# Nanobody design against a phosphoribosyltransferase domain

The target is a phosphoribosyltransferase domain-containing protein from Candidatus Melainabacteria.

Target sequence: MKFLDRATAGRRLAKVVSERKKTFPSGQDGSGEIIVVGLPRGGVPVAFEVAKSLNCPLEIITSKKLSYPGQPEYAIGAVSSDGFVVLNPNIPQTSDWQDYVDGERKRLRKETLANEERLYRLAGRERCTKYDGKCVIIVDDGIATGMTAIAAIETARARGAAAVYLAAPVICRESFFELNEHCNGLIACEVPEVFESVGYYYVNFQQTLDDEVVEALREKLPPVHNHAVRKSSVNSIG

Starting nanobody, numbered sequentially along the chain: QVQLQESGGGLVQPGGSLRLSCAASGTISSSPSMGWYRQAPGKERELVASISKSGYTAYAESVEGRFTISRDNVKNTLYLQMNSLKPEDTAMYYCRDYKSASWGQGTQVTVSS

Folding the sequences together gives this model.
Amino acid sequence: MKFLDRATAGRRLAKVVSERKKTFPSGQDGSGEIIVVGLPRGGVPVAFEVAKSLNCPLEIITSKKLSYPGQPEYAIGAVSSDGFVVLNPNIPQTSDWQDYVDGERKRLRKETLANEERLYRLAGRERCTKYDGKCVIIVDDGIATGMTAIAAIETARARGAAAVYLAAPVICRESFFELNEHCNGLIACEVPEVFESVGYYYVNFQQTLDDEVVEALREKLPPVHNHAVRKSSVNSIG
Amino acid sequence: QVQLQESGGGLVQPGGSLRLSCAASGTISSSPSMGWYRQAPGKERELVASISKSGYTAYAESVEGRFTISRDNVKNTLYLQMNSLKPEDTAMYYCRDYKSASWGQGTQVTVSS
């Protein structure tokens, strides 16, 4: 089956998320409140439909794949806007590996952070980087290898998420088991055994534009509601 | 549930090294992702590094290139090798198991000025 477009896929995914959230942990005050985080660009139209259906805050986390030296199509990891570097442990290392990775991390972090801040600025809203006690649902339009999703999961954790779920209309079955090791659970409409590409599952899969991301961020969804950090938990030692 | 015990902290001069250990007891989930956090006095706890069971690693920008996370799945132990330590690294260091949301009690690292 093919989804008509990302918005249609997002509405279908929202139904699956609604059913699955019944099993999300309910914890302390503020725990269990949901934030939907879209992965730009293509994940954001999908995430918007999920956030709208659940009446939840929408945020984004940007990341970029880190490529093997001299082979731009061969991804070895990802770098997020917070500067987290995710590396696949099974990639053969060259003699100058650490210098290469260090250089690419710095370059890619600048690019991803600048892009994330620009998108929020164009949307005229504040970027929220505090997810303390929240249940975060990371959303993409489809997941093949999942390296950028892993970078987003780690970034959500660094921002304080109590639980992190990964959701997409289609997730490659081969990647499913590895991704499950990085999050509290996976949510998908389809988990095909034979996976060609994300675009194969869409009738209309044109490149998502920055304007679409900005429009989604402008929509009047609830803001992230952070309860004040308790003074006793911060410390009173001074 | 999983019980976590950190060790290896101490007092070290700037530029020095320490290796933290986190021993896990009880049943570790079949696919635990684990991480190190730190909290300096008066500051929020922050993620330092994480590692999956299959060896994918993630590092905060402030420690990338200086710290190395690793795990020994046979000994059920998480490590953090900290090199080129700076006064800014002074904090209580905690390990965390993300599946159970368990925390250790912490181990103090102090980098003397």
């Amino acid at each position: 089956m093919k989804f008509l477009d990302r918005a249609t896929a997002g509405r279908r995914l929202a139904k699956v998320v609604s059913e699955r959230k019944k099993t999300f942990p309910s914890g302390q005050d503020g725990s269990g409140e949901i934030i939907v985080v879209g992965l730009p660009r293509g994940g954001v139209p999908v995430a918007f439909e999920v956030a709208k259906s659940l009446n939840c805050p929408l945020e984004i986390i940007t990341s970029k794949k880190l490529s093997y030296p001299g082979q731009p199509e061969y991804a070895i990891g990802a770098v997020s806007s917070d500067g987290f570097v995710v590396l696949n442990p099974n990639i053969p290392q060259t003699s100058d590996w650490q210098d290469y990775v260090d250089g690419e991390r710095k370059r890619l972090r600048k690019e991803t952070l600048a892009n994330e801040e620009r998108l929020y600025r164009l949307a005229g809203r504040e970027r929220c980087t505090k997810y303390d006690g929240k249940c975060v649902i990371i959303v993409d339009d489809g997941i093949a290898t999942g390296m950028t999703a892993i970078a987003a999961i780690e970034t959500a954790r660094a921002r304080g998420a109590a639980a992190v779920y990964l959701a997409a209309p289609v997730i490659c079955r081969e990647s499913f088991f590895e991704l499950n090791e990085h999050c509290n659970g996976l949510i998908a409409c389809e988990v095909p055994e034979v996976f060609e590409s994300v675009g194969y599952y869409y009738v209309n899969f044109q490149q998502t534009l920055d304007d679409e991301v900005v429009e989604a961020l402008r929509e009047k969804l609830p803001p992230v509601h952070n309860h004040a950090v308790r003074k006793s938990s911060v410390n009173s030692i001074g | 549930q999983v019980q976590l015990q950190e060790s290896g902290g101490g007092l070290v001069q700037p530029g020095g090294s320490l290796r933290l250990s986190c021993a896990a007891s009880g049943t570790i989930s079949s696919s635990p992702s684990m991480g190190w956090y730190r909290q300096a006095p008066g500051k929020e706890r922050e993620l330092v590094a994480s590692i999956s069971k299959s060896g994918y690693t993630a590092y905060a920008e402030s420690v990338e290139g200086r710290f190395t996370i690793s795990r020994d799945n046979v000994k059920n132990t998480l490590y953090l090798q900290m090199n080129s330590l700076k006064p800014e690294d002074t904090a209580m260091y905690y390990c965390r198991d993300y599946k159970s949301a368990s925390w250790g009690q912490g181990t103090q690292v102090t980098v003397s000025s």

All structures and outcomes here are computed predictions, and none has been tested by experiment.

## Step 1: Asn33 and Asn98

The binder takes asparagine in place of Ser33 in CDR1 and in place of Tyr98 in CDR3. Predicted affinity rises, and this design becomes the parent, the best so far and the base for further swaps.

Ser33 only grazes the target's helical Glu181, whereas the longer asparagine hydrogen bonds to its backbone. Binder residues Pro32, Lys53 and Ser54 also gain contacts with Glu181, though Tyr56 loses touch with target Leu87. Asn98 rests against target Arg157, as the tyrosine does. The added grip on Glu181 may explain the gain, but neither swap is tested alone.

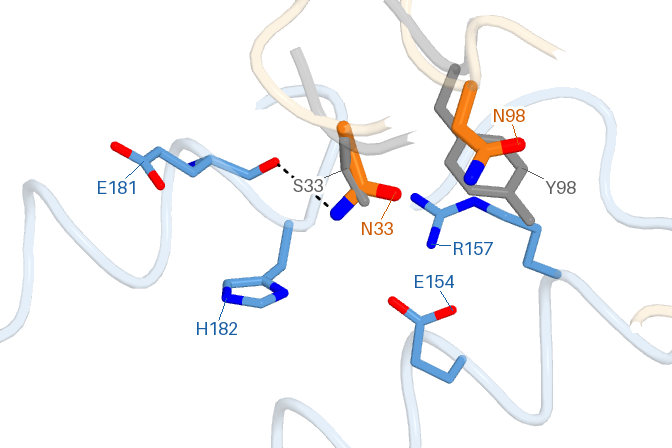
Asn33 and Asn98 near target Glu154, Arg157, Glu181 and His182, with old side chains gray, new ones orange and target residues blue. The close-ups each come from a single predicted structure, whose polar contacts are dashed; the description keeps to bonds found in a majority of the models.

## Step 2: Asn32 and Asn54

With asparagine in place of both Pro32 in CDR1 and Ser54 in CDR2, the design ranks lower than the parent and is dropped.

Pro32 sits against target Glu181, which Asn32 hardly reaches. Asn54 keeps the serine's hydrogen bond to target Glu178 but not those to Glu181. Binder Asn33 and Lys53 also let go of Glu181, and Lys99 releases the backbone of target Cys183. Similar polarity is apparently not enough to hold this network together.

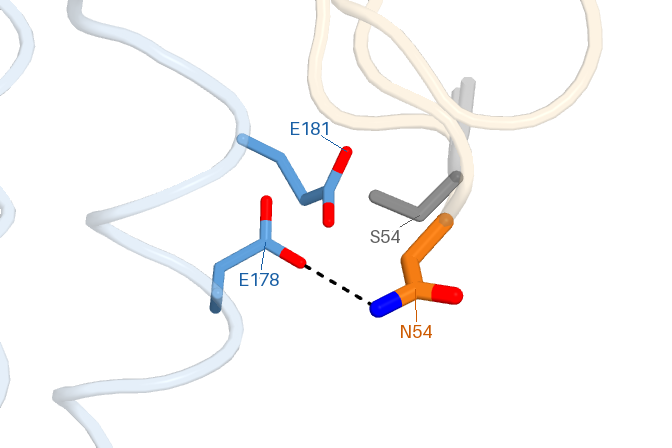
Asparagine in place of Ser54, beside target Glu178 and Glu181.

## Step 3: Arg32, Lys56 and Pro57

This step puts arginine in place of Pro32, lysine in place of Tyr56 and proline in place of Thr57. Predicted affinity falls sharply, so the parent stays.

The variant cannot be placed reliably on the target, leaving only the parent's contacts as clues. There, Tyr56 in CDR2 fills a site lined by target Asn88, Pro89, Met147, Ile150, Glu178 and His182, which a thin, charged lysine would probably fill poorly. Thr57 pairs backbone to backbone with Leu87 on a target strand, and proline lacks the amide hydrogen such pairing often needs.

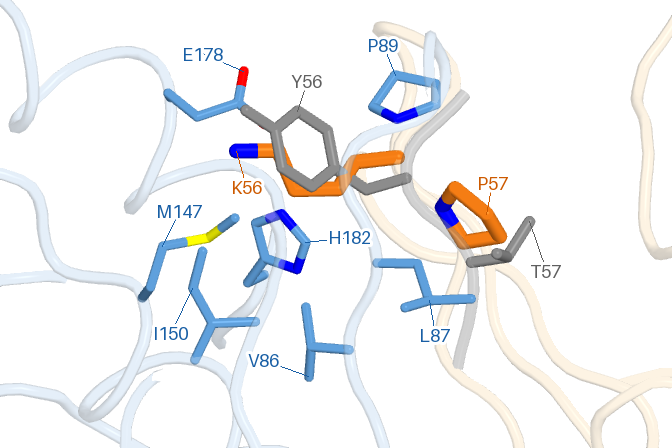
Lys56 and Pro57 with target Val86, Leu87, Pro89, Met147, Ile150, Glu178 and His182.

## Step 4: Thr52, Trp56 and Arg99

Next come threonine in place of Ser52, tryptophan in place of Tyr56 and arginine in place of Lys99. The modelled interaction gets stronger, and all three swaps pass into the new parent.

Trp56 keeps the tyrosine's neighbors, extends to target Val86 and Leu87, and hydrogen bonds to Glu178. A broad ring with an NH donor seems well suited to a greasy site with an acidic edge. Thr52, a methyl group larger than serine, turns glancing contact with target Glu181 and His182 into packing. In CDR3, Arg99 retains the lysine's bonds to the target backbone at Asn180 and Cys183, and its own backbone bonds to Asn184. Binder Arg96 also gains a bond to the backbone of target Ala162. The credit cannot be divided among the swaps.

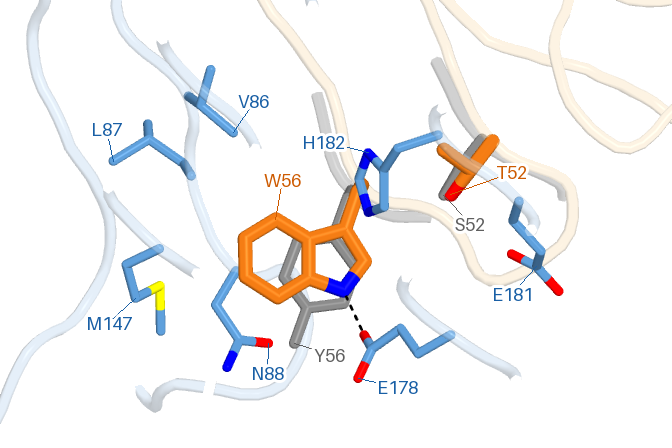
Trp56 and Thr52 among target Val86, Leu87, Asn88, Met147, Glu178, Glu181 and His182.

## Step 5: Ser55, Asn57 and Pro59

CDR2 receives serine in place of Gly55, asparagine in place of Thr57 and proline in place of Tyr59. The result scores far below the parent and is discarded.

In the parent, Thr57 and Tyr59 form main-chain hydrogen bonds with target Leu87 and Val85, much as neighboring strands do in a sheet. Both links vanish, a likely cause of the drop: proline interrupts such pairing, and asparagine favors strand geometry less than threonine. Ser55, like the glycine, only skims target Pro89.

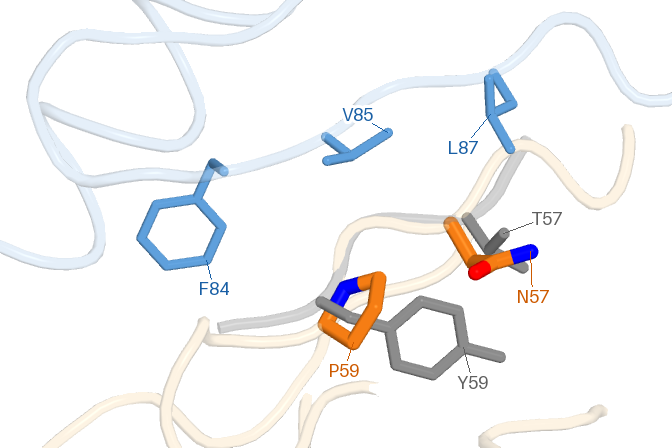
Asn57 and Pro59 alongside target Phe84, Val85 and Leu87.

## Step 6: Tyr33, Ser52 and Gln99

Here the binder has tyrosine in place of Asn33, serine in place of Thr52 and glutamine in place of Arg99. The predicted effect is strongly negative, and the parent is kept.

Tyr33 finds target Glu154 and Arg157 but gives up the asparagine's bonds to the backbone of Glu181 and His182. Ser52 loses the threonine's packing on those same residues. Gln99, shorter and neutral, no longer bonds to target Asn180, Cys183 or Asn184. Each swap loosens the hold on this helix end and the loop after it, which the new contacts apparently cannot offset.

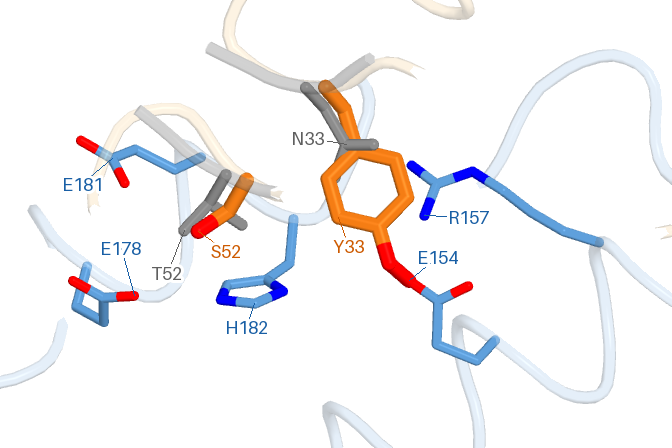
Tyr33 and Ser52 near target Glu154, Arg157, Glu178, Glu181 and His182.

## Step 7: Pro50 and Gly54

Proline in place of Ser50 and glycine in place of Ser54, both in CDR2, make the modelled interaction weaker. Neither is carried forward.

Both swaps remove a hydroxyl that bonds to a target carboxylate. Pro50 touches Glu154 without bonding to it, and Gly54 holds Glu181 only through its own backbone. Binder Thr57 also loses its pairing with target Leu87, so the disturbance may spread along the loop.

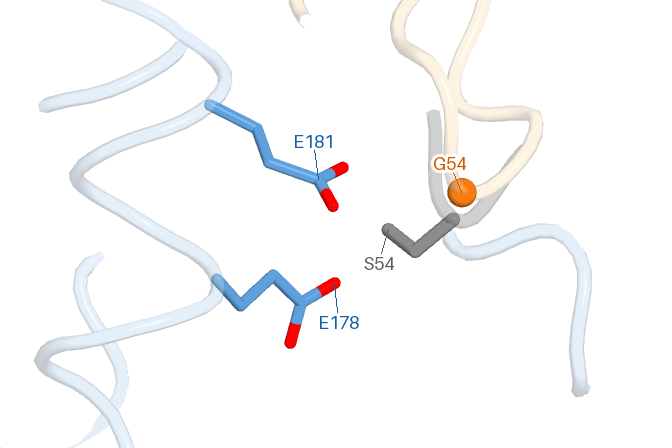
Glycine in place of Ser54, next to target Glu178 and Glu181.

## Step 8: Tyr32, Lys50 and Leu57

The swaps are tyrosine in place of Pro32, lysine in place of Ser50 and leucine in place of Thr57. This design ranks far lower, and the parent stands.

No dependable binding arrangement emerges. Lysine might seem a natural partner for target Glu154, but the short serine already reaches it, so a long side chain may not fit. Changes beside target Glu181 and Leu87, at binder positions 32 and 57, could equally be responsible.

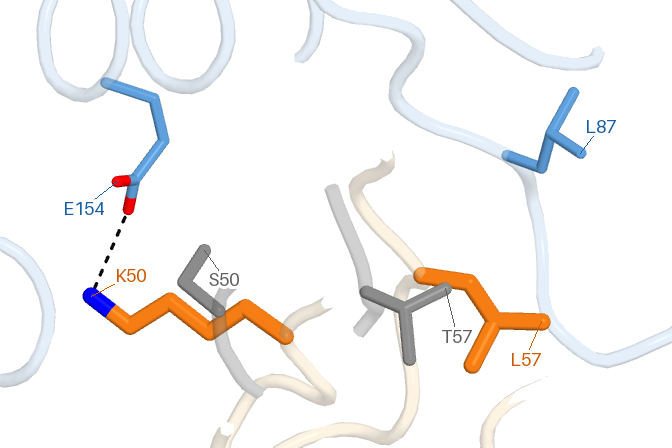
Leu57 and Lys50 with target Leu87 and Glu154.

## Step 9: Arg50, Leu54 and Gly99

With arginine in place of Ser50, leucine in place of Ser54 and glycine in place of Arg99, predicted affinity falls steeply. The variant is set aside.

Its placement is again too uncertain to read contacts from. Arginine could crowd target Glu154, leucine offers Glu181 no hydroxyl, and glycine has no side chain to reach the backbone of Asn180 and Cys183.

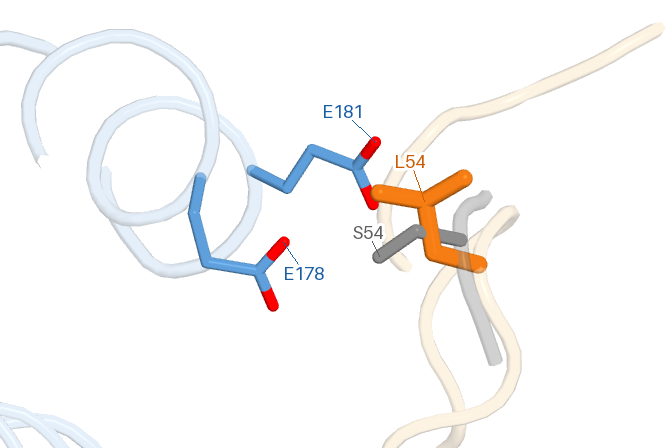
Leucine in place of Ser54, near target Glu178 and Glu181.

## Step 10: Gln33 and Gln99

The binder now carries glutamine in place of both Asn33 and Arg99. It scores far below the parent, which is retained.

Just one methylene longer than asparagine, Gln33 bonds to target Glu154 and Arg157 instead of the backbone of Glu181 and His182. Gln99 merely brushes target Cys183 and Asn184. As in step 6, side-chain bonds to the target backbone disappear at both positions, suggesting that these bonds matter without showing which matters more.

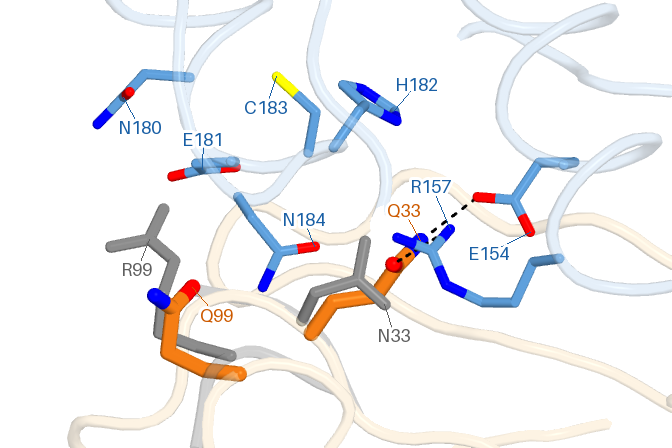
Gln33 and Gln99 with target Glu154, Arg157 and the stretch from Asn180 to Asn184.

## Step 11: Arg32, Asn58 and Phe59

This variant has arginine in place of Pro32, asparagine in place of Ala58 and phenylalanine in place of Tyr59. The modelled interaction gets much weaker, and the swaps are abandoned.

There is no trustworthy complex to inspect. In the parent, Ala58 of CDR2 lies against target Val86 and Glu154, where asparagine may be too bulky. Phenylalanine could in principle keep the backbone pairing with target Val85. Arg32, also present in step 3, is another suspect.

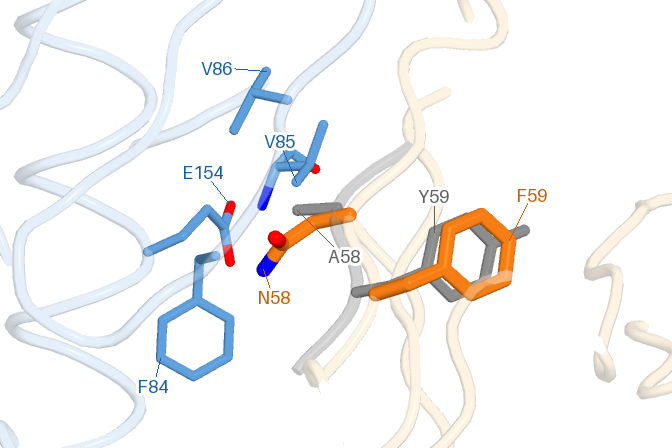
Asn58 and Phe59 beside target Phe84, Val85, Val86 and Glu154.

## Step 12: Leu55 and Gly58

CDR2 takes leucine in place of Gly55 and glycine in place of Ala58. The predicted effect is positive, making this the new parent.

Leu55 lays a hydrophobic side chain against the ring of target Pro89, which glycine scarcely meets. Gly58 gives up the alanine's packing on target Val86 and Glu154. Meanwhile binder Asn33 gains a hydrogen bond to Glu154 and framework Glu61 settles against target Arg109, though Arg99 loses its link to Asn184. The benefit may come from the leucine's packing, from room freed by glycine, or from both.

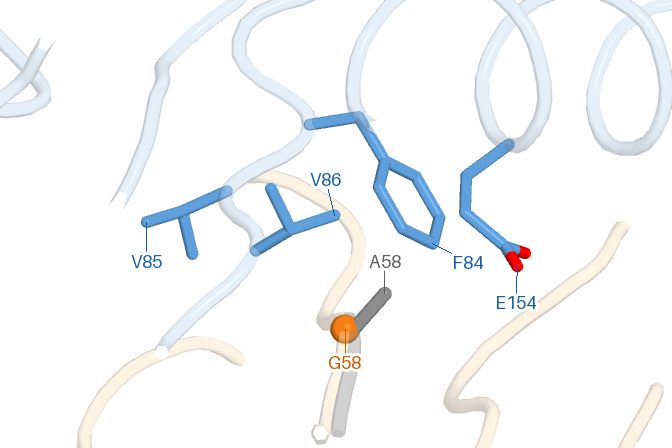
Glycine in place of Ala58, facing target Phe84, Val85, Val86 and Glu154.

## Step 13: Thr32, Ile50 and Asn54

Threonine in place of Pro32, isoleucine in place of Ser50 and asparagine in place of Ser54 give a design that ranks far lower. The parent is unchanged.

The prediction settles on no reliable pose. Isoleucine cannot supply the serine's hydrogen bond to target Glu154, and the other swaps alter the same contacts with Glu181 that suffer in step 2, so several losses may add up.

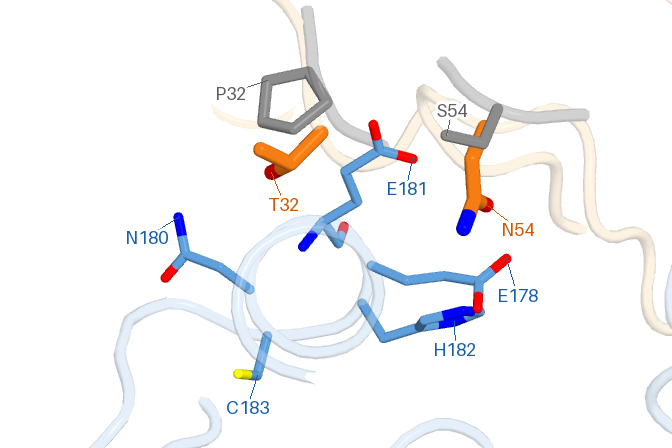
Asn54 and Thr32, laid onto the parent's pose, near target Glu178 and Asn180 to Cys183.

## Step 14: Thr33, Gly54 and Thr59

This step brings threonine in place of Asn33, glycine in place of Ser54 and threonine in place of Tyr59. Predicted affinity falls a long way, and nothing is kept.

Thr33 still bonds to the backbone of target Glu181 but misses Glu154, while Gly54 forfeits the serine's side-chain bond to Glu181. Binder Thr52 stops packing against Glu181, and Arg96 releases target Ala162. Thr59 preserves the pairing with target Val85, so the visible damage lies elsewhere, although a structural role for the tyrosine ring remains possible.

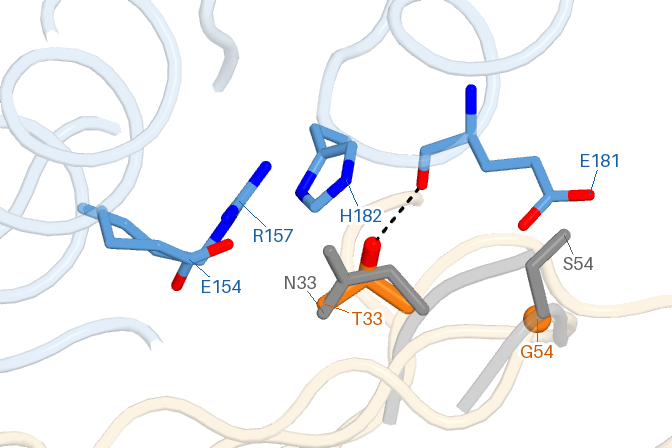
Thr33 and Gly54 with target Glu154, Arg157, Glu181 and His182.

## Step 15: Leu96 and Gly99

In CDR3, leucine in place of Arg96 and glycine in place of Arg99 have a strongly negative predicted effect. The parent keeps both arginines.

Neither new residue holds a lasting contact. Bonds to the target backbone at Ala162, Asn180 and Cys183 disappear, as does binder Asn33's bond to Glu181. Removing Arg96 ends a close approach of like charges with target Arg157, but any relief seems outweighed by the lost anchors.

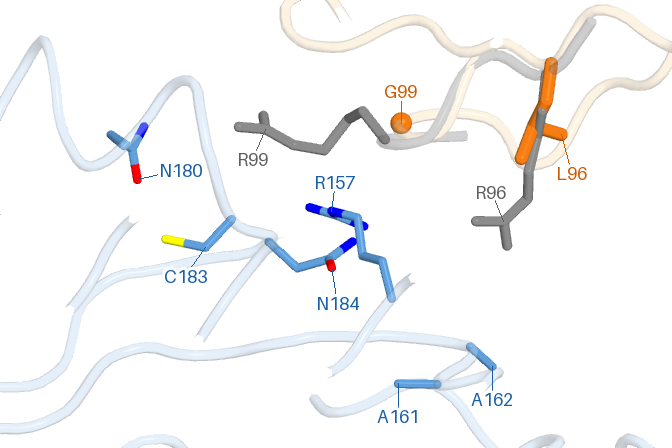
Gly99 and Leu96 near target Arg157, Ala161, Ala162, Asn180, Cys183 and Asn184.

## Step 16: Ser52 and Asp98

With serine in place of Thr52 and aspartate in place of Asn98, the design scores below the parent and is not adopted.

Asp98 adds a salt bridge to target Arg157. Ser52 still hydrogen bonds to target Glu181 but loses the packing against Glu181 and His182, and binder Asn33 lets go of the Glu181 backbone. The salt bridge apparently does not repay these losses, though its effect alone is unknown.

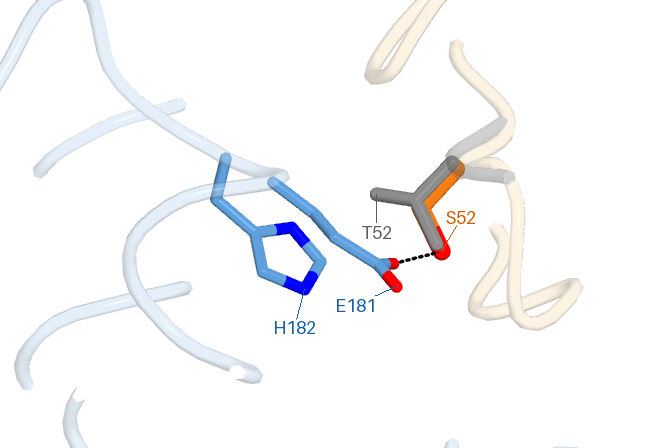
Serine in place of Thr52, beside target Glu181 and His182.

## The resulting design

The best design overall comes from step 12. It ranks far higher than the starting nanobody, with a confidently predicted interface, and differs from it by Asn33, Thr52, Leu55, Trp56, Gly58, Asn98 and Arg99.

Final sequence: QVQLQESGGGLVQPGGSLRLSCAASGTISSSPNMGWYRQAPGKERELVASITKSLWTGYAESVEGRFTISRDNVKNTLYLQMNSLKPEDTAMYYCRDNRSASWGQGTQVTVSS

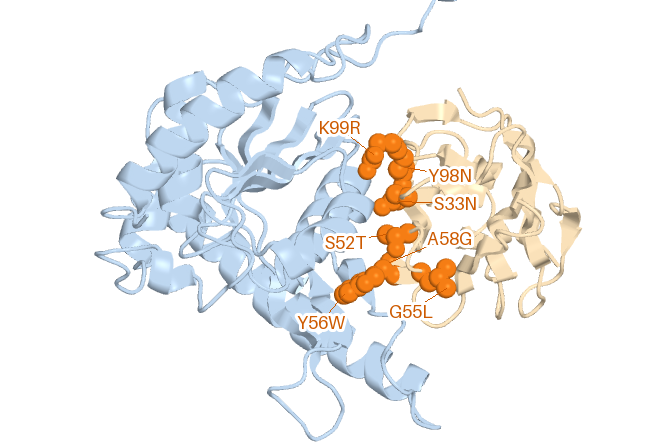
The whole final complex, with the target pale blue, the binder pale orange and side chains that differ from the start as orange spheres.

## What this target wants from a binder

Because swaps always come in groups, these preferences are inferred from patterns. The predictions favor a large aromatic residue at binder position 56, with tryptophan spanning the site between target Val86, Pro89, Met147, Ile150 and His182 and bonding to Glu178. Around it they favor a hydrophobic residue at 55 against target Pro89, a tiny one at 58, and backbone pairing from 57 and 59 to target Leu87 and Val85.

At target Glu154 and Glu181 they favor compact hydrogen bonders: binder Asn33, Ser50, Thr52 and Ser54, with Pro32 packed alongside. Long, basic side chains at 96 and 99 suit the target backbone at Ala162, Asn180 and Cys183. The framework contributes too, though it is never varied: Leu47 and Ala60 cover target Phe84, and Glu44, Glu61 and Glu64 form salt bridges with target Lys130, Arg105 and Arg109.

The predictions argue against proline in the pairing strand, bulk at 33 or 50, replacing Pro32, losing the hydroxyl at 54, and a short or neutral residue at 99. They also caution against accepting a new salt bridge or hydrogen bond at the cost of the hold on target Glu181 and the backbone around it.